# Tuning a minibinder against a 5-oxoprolinase subunit B family protein

The starting design was a 79-residue, four-helix minibinder set against the strands and loops of a 5-oxoprolinase subunit B family protein from Actinomycetes.

Target sequence: MFPTDVRRLGARAVRVRVDPGTVEALRGHLAAEPLPGQRELVAGGESVTVLFDGADSATEAERVLGAMAPPEPVAADGPLVEIGVVYDGEDLRAVAEQLGTDEAGVVRMHTDRAWHVGFLGFAPGFAYLRSADAGPEIARRASPRVRVPAGAVGLAGEYSAVYPRTSPGGWQLIGRTDAELWSLDRDPPALLVPGTRVRFAAVRER

Starting design: MLSIELLEKVVKQLIKDGHPFGNVLYGYYEQFKEDKENRSVLEKIWLTIAIIIYDFKLSEELKKLAEELYKIAEEEVDQ

Predicted structure:
């Protein structure tokens, strides 16, 4: 049974709530087979929202999406990307204290977990990574940084991510990587795409 | 009418809270400051704040600000 939580947002958008494991499957389906008048797709933590070119398109889409069979969750058999991390982040000790462990314990928690793309950010190469395994949620910093450098590896809540560009941020920074998250020499340019599994590996300074 | 001040408050609180979409909304906030009449940016702000409200648990302070922003943005997008 497709989820019953299909909801109109304003005149031109429809939000479909799905299980978090199904979000990318639904987004991918709609990207490949757009509904009439579909302009934009945005995936959240447990939803896909679709923007339409007008209210009539949104009304019809609401009906179609309400009748749609749920897609299968994104399979854990996608490509595995290994991302090397120098675990010298400014917040590594603070995270260790939060978890009641030492810095090596934080590194093991991060490197031993199987991560996958949970959803994509709007910025090129930005992916929010989730783990299927239950684990502790990391509290954010009390005082956000004005500038988080590109390549910074962060934790917040249940997510990990690599910052693809310099931006402000309140995530706990545990390390840095030289991995190229976006490169026009690649096809597709993004390193982390839907279906990707991610493993982090501790490396020495680069 | 969408207030730069309200948008800034929401962005600052999201970043303080480490919210996954804080940096996304920050990017649109920067674009909005440069061109307050950009309809595409308004749509993106609205969709982003909808995700923030509906997909995530928020502190009561952030929830109040985000819901106010959402309603104003929705009205602007629908015009």
């Amino acid at each position: 049974m497709f989820p019953t939580d299909v909801r109109r947002l304003g005149a031109r958008a429809v939000r479909v709530r799905v299980d978090p494991g199904t979000v990318e499957a639904l987004r991918g389906h709609l990207a490949a087979e757009p509904l009439p008048g579909q302009r934009e797709l945005v995936a959240g933590g447990e939803s896909v929202t679709v923007l339409f070119d007008g209210a009539d398109s949104a009304t019809e889409a609401e009906r179609v999406l309400g009748a749609m069979a749920p897609p299968e969750p994104v399979a854990a058999d996608g490509p595995l990307v290994e991302i090397g991390v120098v675990y010298d982040g400014e917040d590594l000790r603070a995270v260790a204290e939060q978890l009641g462990t030492d810095e090596a314990g934080v590194v093991r928690m991060h490197t031993d977990r199987a991560w996958h793309v949970g959803f994509l950010g709007f910025a090129p190469g930005f992916a929010y990574l989730r783990s299927a395994d239950a684990g502790p949620e990391i509290a954010r910093r009390a005082s956000p940084r004005v500038r988080v450098p590109a390549g910074a590896v962060g934790l917040a809540g249940e997510y990990s991510a690599v910052y693809p560009r310099t931006s402000p941020g309140g995530w706990q920074l545990i390390g840095r990587t030289d991995a190229e998250l976006w490169s026009l020499d690649r096809d597709p340019p993004a390193l982390l795409v839907p279906g990707t599994r991610v493993r982090f590996a501790a490396v020495r300074e680069r | 009418m969408l207030s730069i001040e309200l948008l800034e408050k929401v962005v600052k609180q999201l970043i303080k809270d480490g919210h996954p979409f804080g940096n996304v909304l920050y990017g649109y906030y920067e674009q909005f400051k440069e061109d307050k009449e950009n309809r595409s940016v308004l749509e993106k702000i609205w969709l982003t704040i909808a995700i923030i409200i509906y997909d995530f648990k928020l502190s009561e302070e952030l929830k109040k600000l985000a819901e106010e922003l959402y309603k104003i943005a929705e009205e602007e997008v629908d015009q």

Binder helix 3 laid W46, L47 and I51 on the target's strands, flanked by salt bridges from E43 and D55. Helix 2 and the preceding loop met an aromatic patch, while helices 1 and 4 touched target loops. Residues belong to the binder unless labelled as the target's. All structures and outcomes here were predicted by computation, and none was tested experimentally.

## Candidate 1: D78H

What D78H did to predicted binding was leave it about as it was. On helix 4, histidine kept aspartate's contacts with target G10 and A11 and added a hydrogen bond to the backbone of target R12. This brought no evident benefit, and D78 stayed.

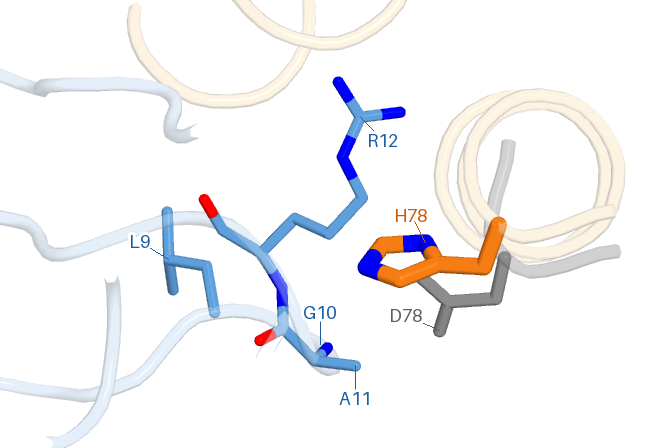
D78H beside target G10, A11 and R12, with the old side chain gray, the new one orange and target residues blue. Only one of the repeated predictions is pictured each time, with dashes for its possible hydrogen bonds; the discussion ignores those that don't recur across predictions.

## Candidate 2: G22D

For the G22D variant, predicted affinity rose above that of the starting design. Glycine, on helix 2, had made no steady contact, whereas aspartate hydrogen-bonded to target W171 and the backbone of target G170, plausibly securing the helix against that loop. This became the working design, the base for further mutations.

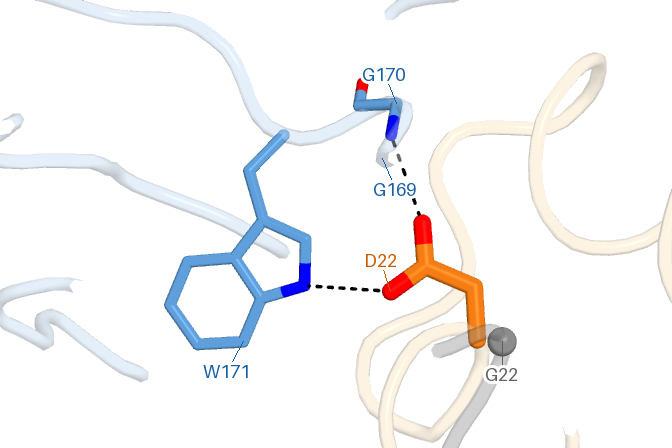
G22D beside target G169, G170 and W171.

## Candidate 3: V24N

The predicted consequence of V24N was preserved binding. Helix 2 traded valine's packing against target Y128 for contacts with target G121 and F122, including a hydrogen bond to the latter's backbone. Gain and loss may have cancelled, and V24 was retained.

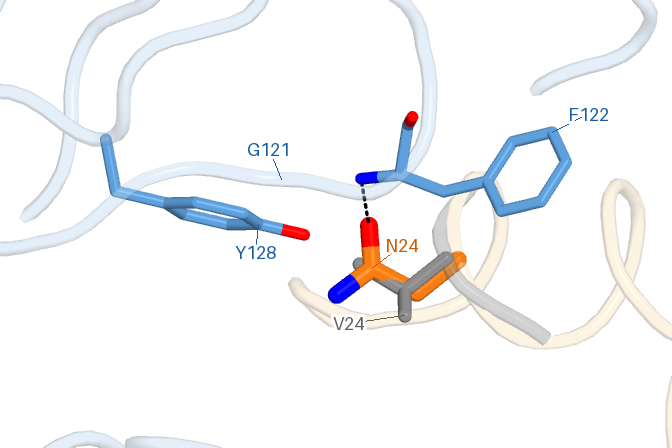
V24N with target G121, F122 and Y128.

## Candidate 4: D55Y

What D55Y did to modelled binding was weaken it greatly. On helix 3, aspartate had formed a salt bridge with target R15 and hydrogen bonds to the target's G45–S47 turn. The variant could not be placed reliably and was dropped. A bulky, neutral ring probably could not substitute for a compact carboxylate in this polar niche.

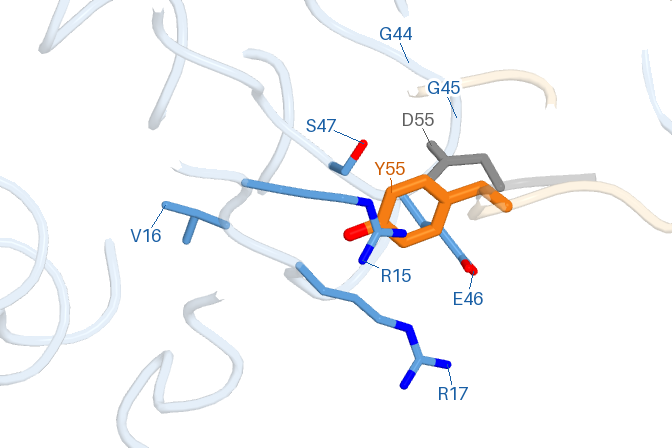
D55Y laid onto the earlier design's pose, near target R15, G45, E46 and S47.

## Candidate 5: W46M+L47N+Y54K

For the W46M+L47N+Y54K variant, computed affinity fell far below that of the working design. Along helix 3, W46 had covered target L9, A13 and L51; L47, target E40, V42, T49 and L51; and Y54, target L9 and R15. No dependable pose emerged, and the set was rejected. Lost hydrophobic packing was a likely cause, though no single mutation could be blamed.

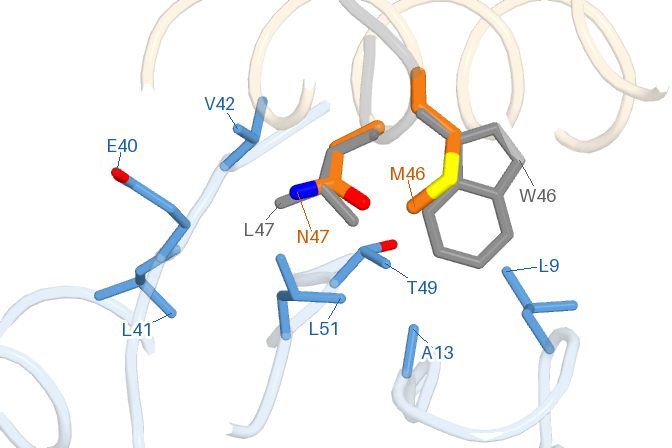
L47N and W46M laid onto the earlier design's pose, near target L9, A13, V42 and L51.

## Candidate 6: G18N+D22A

The predicted consequence of G18N+D22A was greatly weakened binding. In the loop before helix 2, asparagine reached target R140 and R141, where glycine had only grazed the target. Alanine gave up D22's hydrogen bonds, and P20 lost its packing against target A156 and Y159. Either mutation could have unseated this region, and neither was kept.

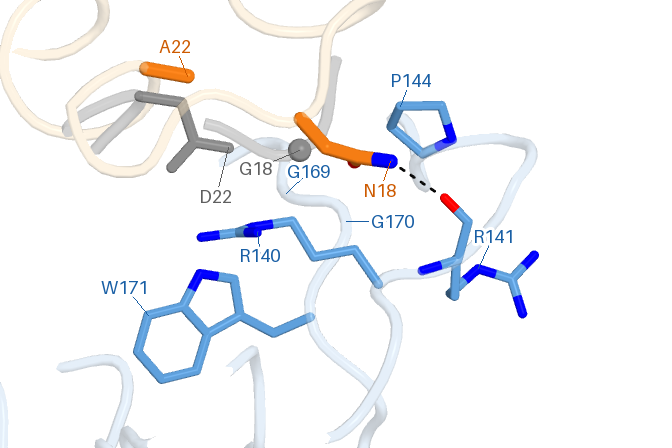
G18N and D22A with target R140, R141, G170 and W171.

## Candidate 7: F21M+N23P+Q31A

What F21M+N23P+Q31A did to predicted binding was strengthen it. Within helix 2, M21 kept contact with target F119 but released target G44 and Y128. P23 lay against target F126 and W171, giving up asparagine's hydrogen bond to target Y128, and A31 lost glutamine's contact with target F122. D22's hydrogen bond to target W171 also disappeared.

Proline often suits a helix's first turn and packs well against aromatic rings, which may have helped, but its effect was not isolated. All three mutations entered the working design.

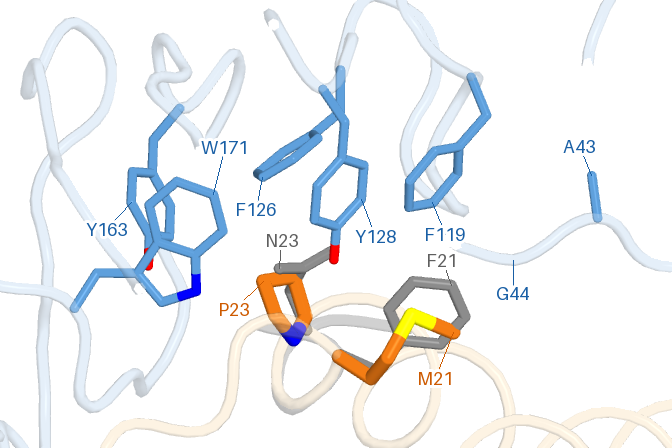
N23P and F21M among target F119, F126, Y128 and W171.

## Candidate 8: P20Q+Y26M

For the P20Q+Y26M variant, expected affinity fell. Q20 preserved the loop's backbone hydrogen bonds to target Y128 and W171 and also bonded to target R140. On helix 2, M26 still touched target P168 but no longer target S167. Losing proline's rigidity or tyrosine's broad face may have mattered, and the pair was discarded.

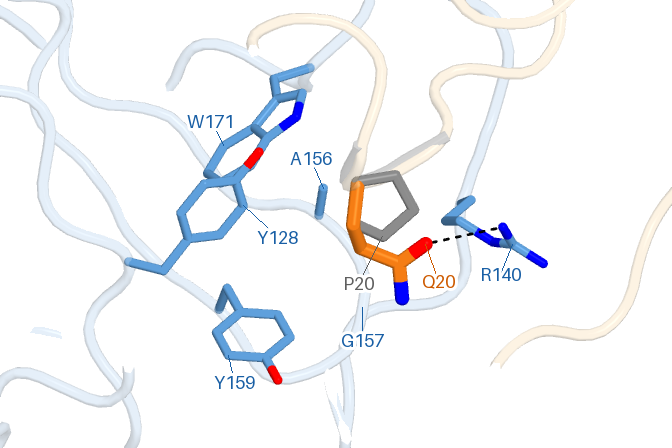
P20Q with target Y128, R140, Y159 and W171.

## Candidate 9: G18D

The modelled consequence of G18D was much weaker binding. Unlike glycine, aspartate packed against target G170 and W171 and hydrogen-bonded to the backbone of target W171 and Q172, so the contacts did not explain the loss. Since candidate 6 also replaced this glycine, the loop may have needed its small size or unusual backbone freedom. G18 stayed.

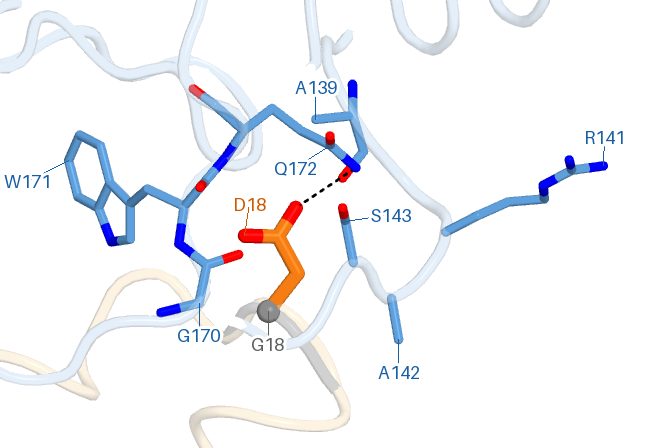
G18D near target G170, W171 and Q172.

## Candidate 10: S40Q+F56V+V77R

What S40Q+F56V+V77R did to computed binding was weaken it. On helix 3, Q40 lost serine's hydrogen bond to target E40, while loop position 56 made no steady contact either way. On helix 4, R77 kept valine's contacts and added a hydrogen bond to the backbone of target L9. Elsewhere, E43 lost its salt bridge to target R12 and D55 loosened from target E46. These losses perhaps outweighed the gains, and the set was dropped.

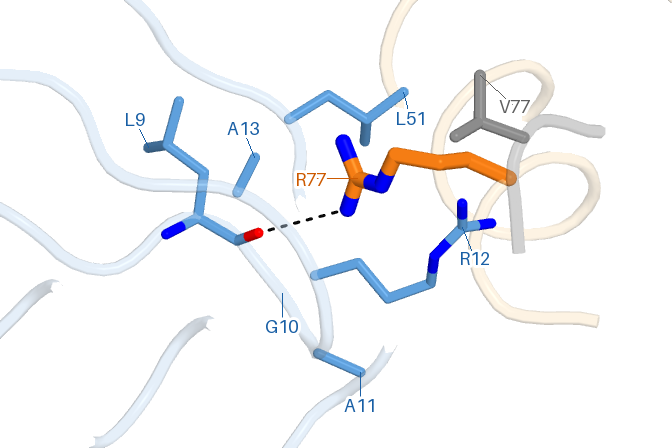
V77R with target L9, R12 and L51.

## Candidate 11: V24M+D78E

For the V24M+D78E variant, predicted affinity rose. M24 packed against target F119 and G121, where valine had met target G121 and Y128. D78 by now only brushed the target, but the longer glutamate lay against target G10 and A11 and hydrogen-bonded to the backbone of target A11 and R12. Extra reach may have helped at either site, and both mutations joined the working design.

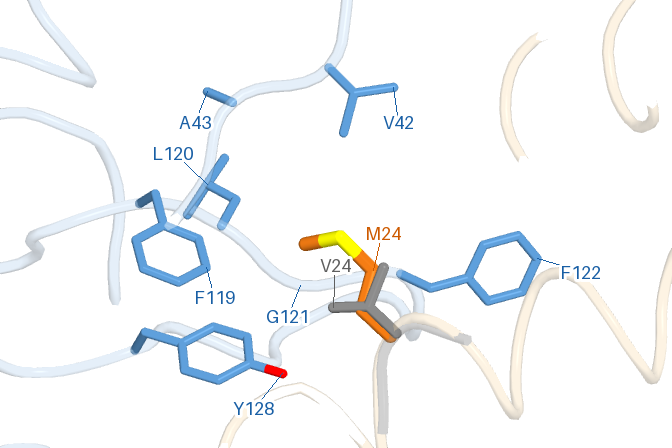
V24M among target F119, G121 and Y128.

## Candidate 12: I15W+H19Y+Y70D

The predicted consequence of I15W+H19Y+Y70D was severely weakened binding. I15, on helix 1, had nestled against target P144, P168 and G169. H19 in the loop and Y70 on helix 4 had merely skimmed target W171 and L9, respectively. The variant had no reliable placement and was rejected. Crowding by tryptophan was one possible cause, though the other mutations could have disturbed the fold.

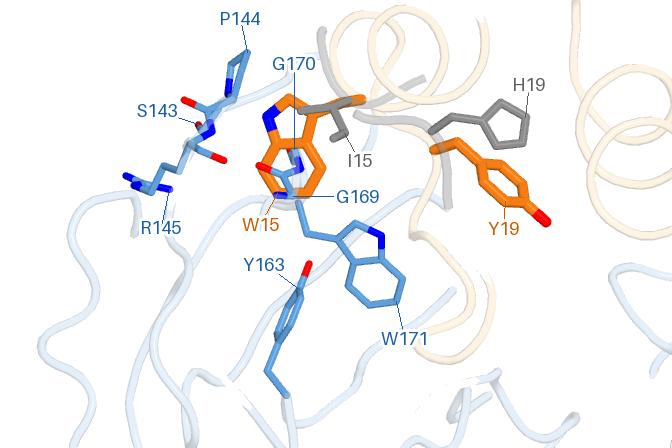
I15W and H19Y laid onto the earlier design's pose, near target P144, G169 and W171.

## Candidate 13: M1G+K36P

What M1G+K36P did to modelled binding was leave it essentially unchanged. Neither loop position held a steady target contact before or after, which probably explained the tolerance. The working design stood.

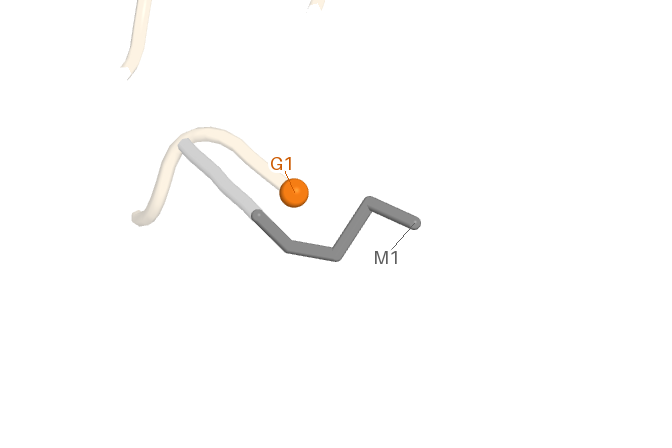
M1G, with no target residue close enough to draw.

## Candidate 14: W46F+E60P

For the W46F+E60P variant, computed affinity stayed about level. Phenylalanine only grazed target L9 and A13 and lost tryptophan's contact with target L51, while position 60 on helix 4 remained out of steady contact. New packing by L47, I51 and Y54 may have compensated. Neither mutation was adopted.

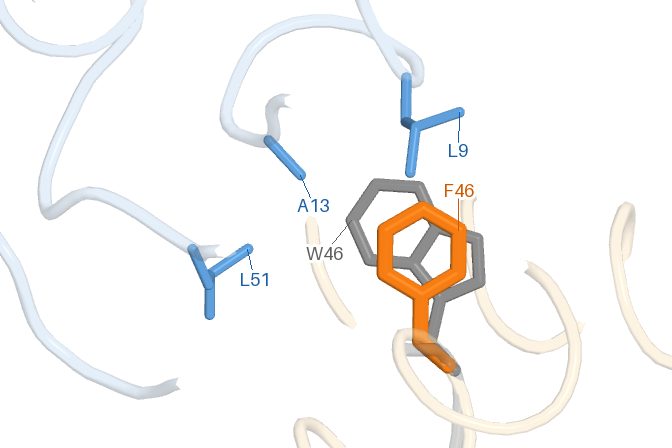
W46F with target L9, A13 and L51.

## Candidate 15: M21I+E78T

The expected consequence of M21I+E78T was weakened binding. I21 still met target F119, but T78 touched only target R12 and lacked glutamate's hydrogen bonds to the target backbone. M24 also slipped from target G121, so either site might have contributed. The pair was discarded.

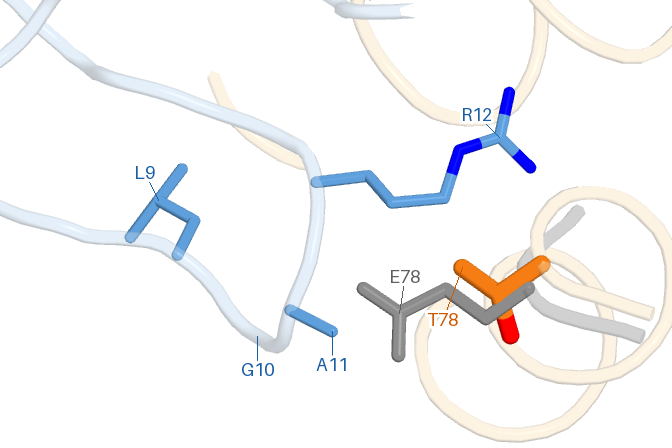
E78T beside target G10, A11 and R12.

## Candidate 16: E78F

What E78F did to predicted binding was weaken it. Phenylalanine spread across target G10, A11, R12 and L51, but could not make glutamate's hydrogen bonds to the loop's backbone. This single mutation suggested that polar bonding mattered more here than added hydrophobic surface. E78 remained.

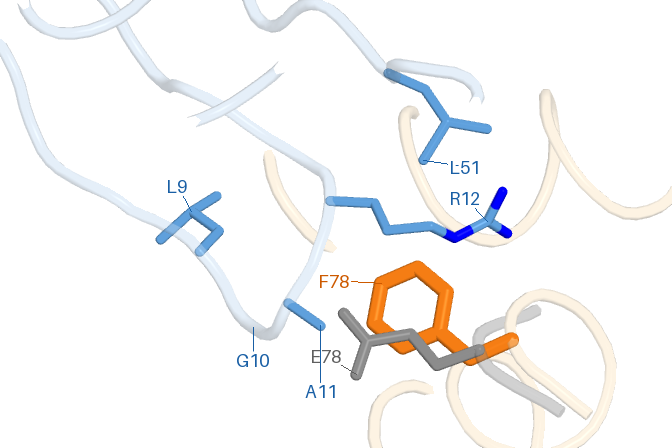
E78F with target G10, A11, R12 and L51.

## Candidate 17: K63R

For the K63R variant, modelled affinity stayed roughly level. The exchange conserved a positive charge on helix 4, and neither side chain steadily engaged the target. It was not carried forward.

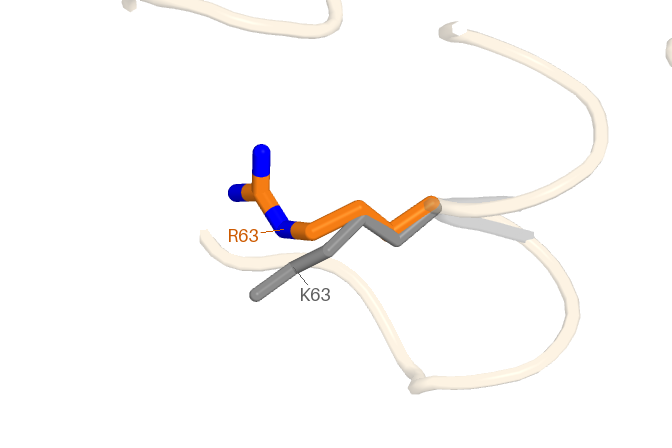
K63R, with no target residue near enough to show.

## Candidate 18: E34A+W46F+I49L

The predicted consequence of E34A+W46F+I49L was preserved binding. Positions 34 on helix 2 and 49 on helix 3 had no lasting target contact in either form. F46 retained packing against target A13 and L51 but lost target L9, again suggesting that a smaller aromatic ring sufficed. The working design was unchanged.

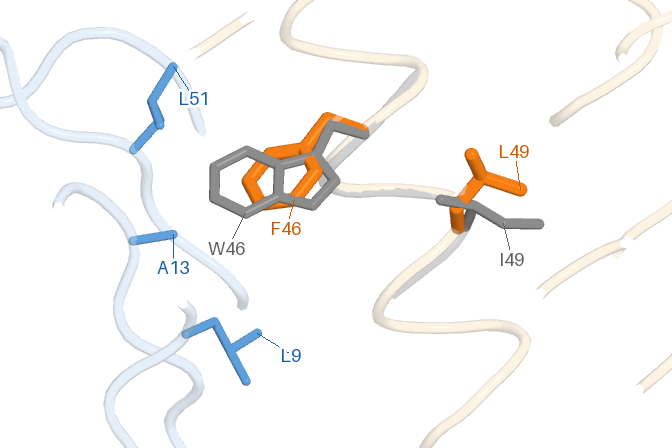
W46F and I49L with target L9, A13 and L51.

## The final design and what the target favored

The best design overall was candidate 11, carrying F21M+G22D+N23P+V24M+Q31A+D78E. It was predicted to bind far better than the starting design, with a confidently modelled interface.

Final design: MLSIELLEKVVKQLIKDGHPMDPMLYGYYEAFKEDKENRSVLEKIWLTIAIIIYDFKLSEELKKLAEELYKIAEEEVEQ

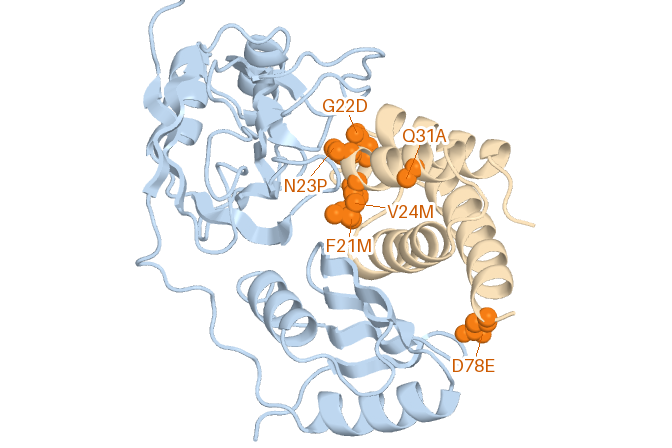
The final complex, with the target pale blue, the binder pale orange and side chains that differ from the start as orange spheres.

The predictions favored a hydrophobic face on helix 3, with L47, I51, Y54 and an aromatic residue at 46 covering the target's strands. Polar residues bordered it: S40 and K44 paired with target E40, E43 with target R39, and the compact, acidic D55 with target R15 and the adjacent turn.

Around the target's aromatic patch and neighboring loops, they favored I15, glycine at 18, proline at 20 and an aspartate at 22 bonding to the backbone of target G170. Methionines at 21 and 24 and proline at 23 supplied nonpolar packing, although each arrived alongside other mutations. At 78, they preferred a polar side chain that reached the backbone of target A11 and R12.

The predictions argued against replacing G18, putting tyrosine at 55 or phenylalanine at 78, and making helix 3's hydrophobic face polar. Added contacts alone were a poor guide, since several variants gained them while predicted binding held level or fell.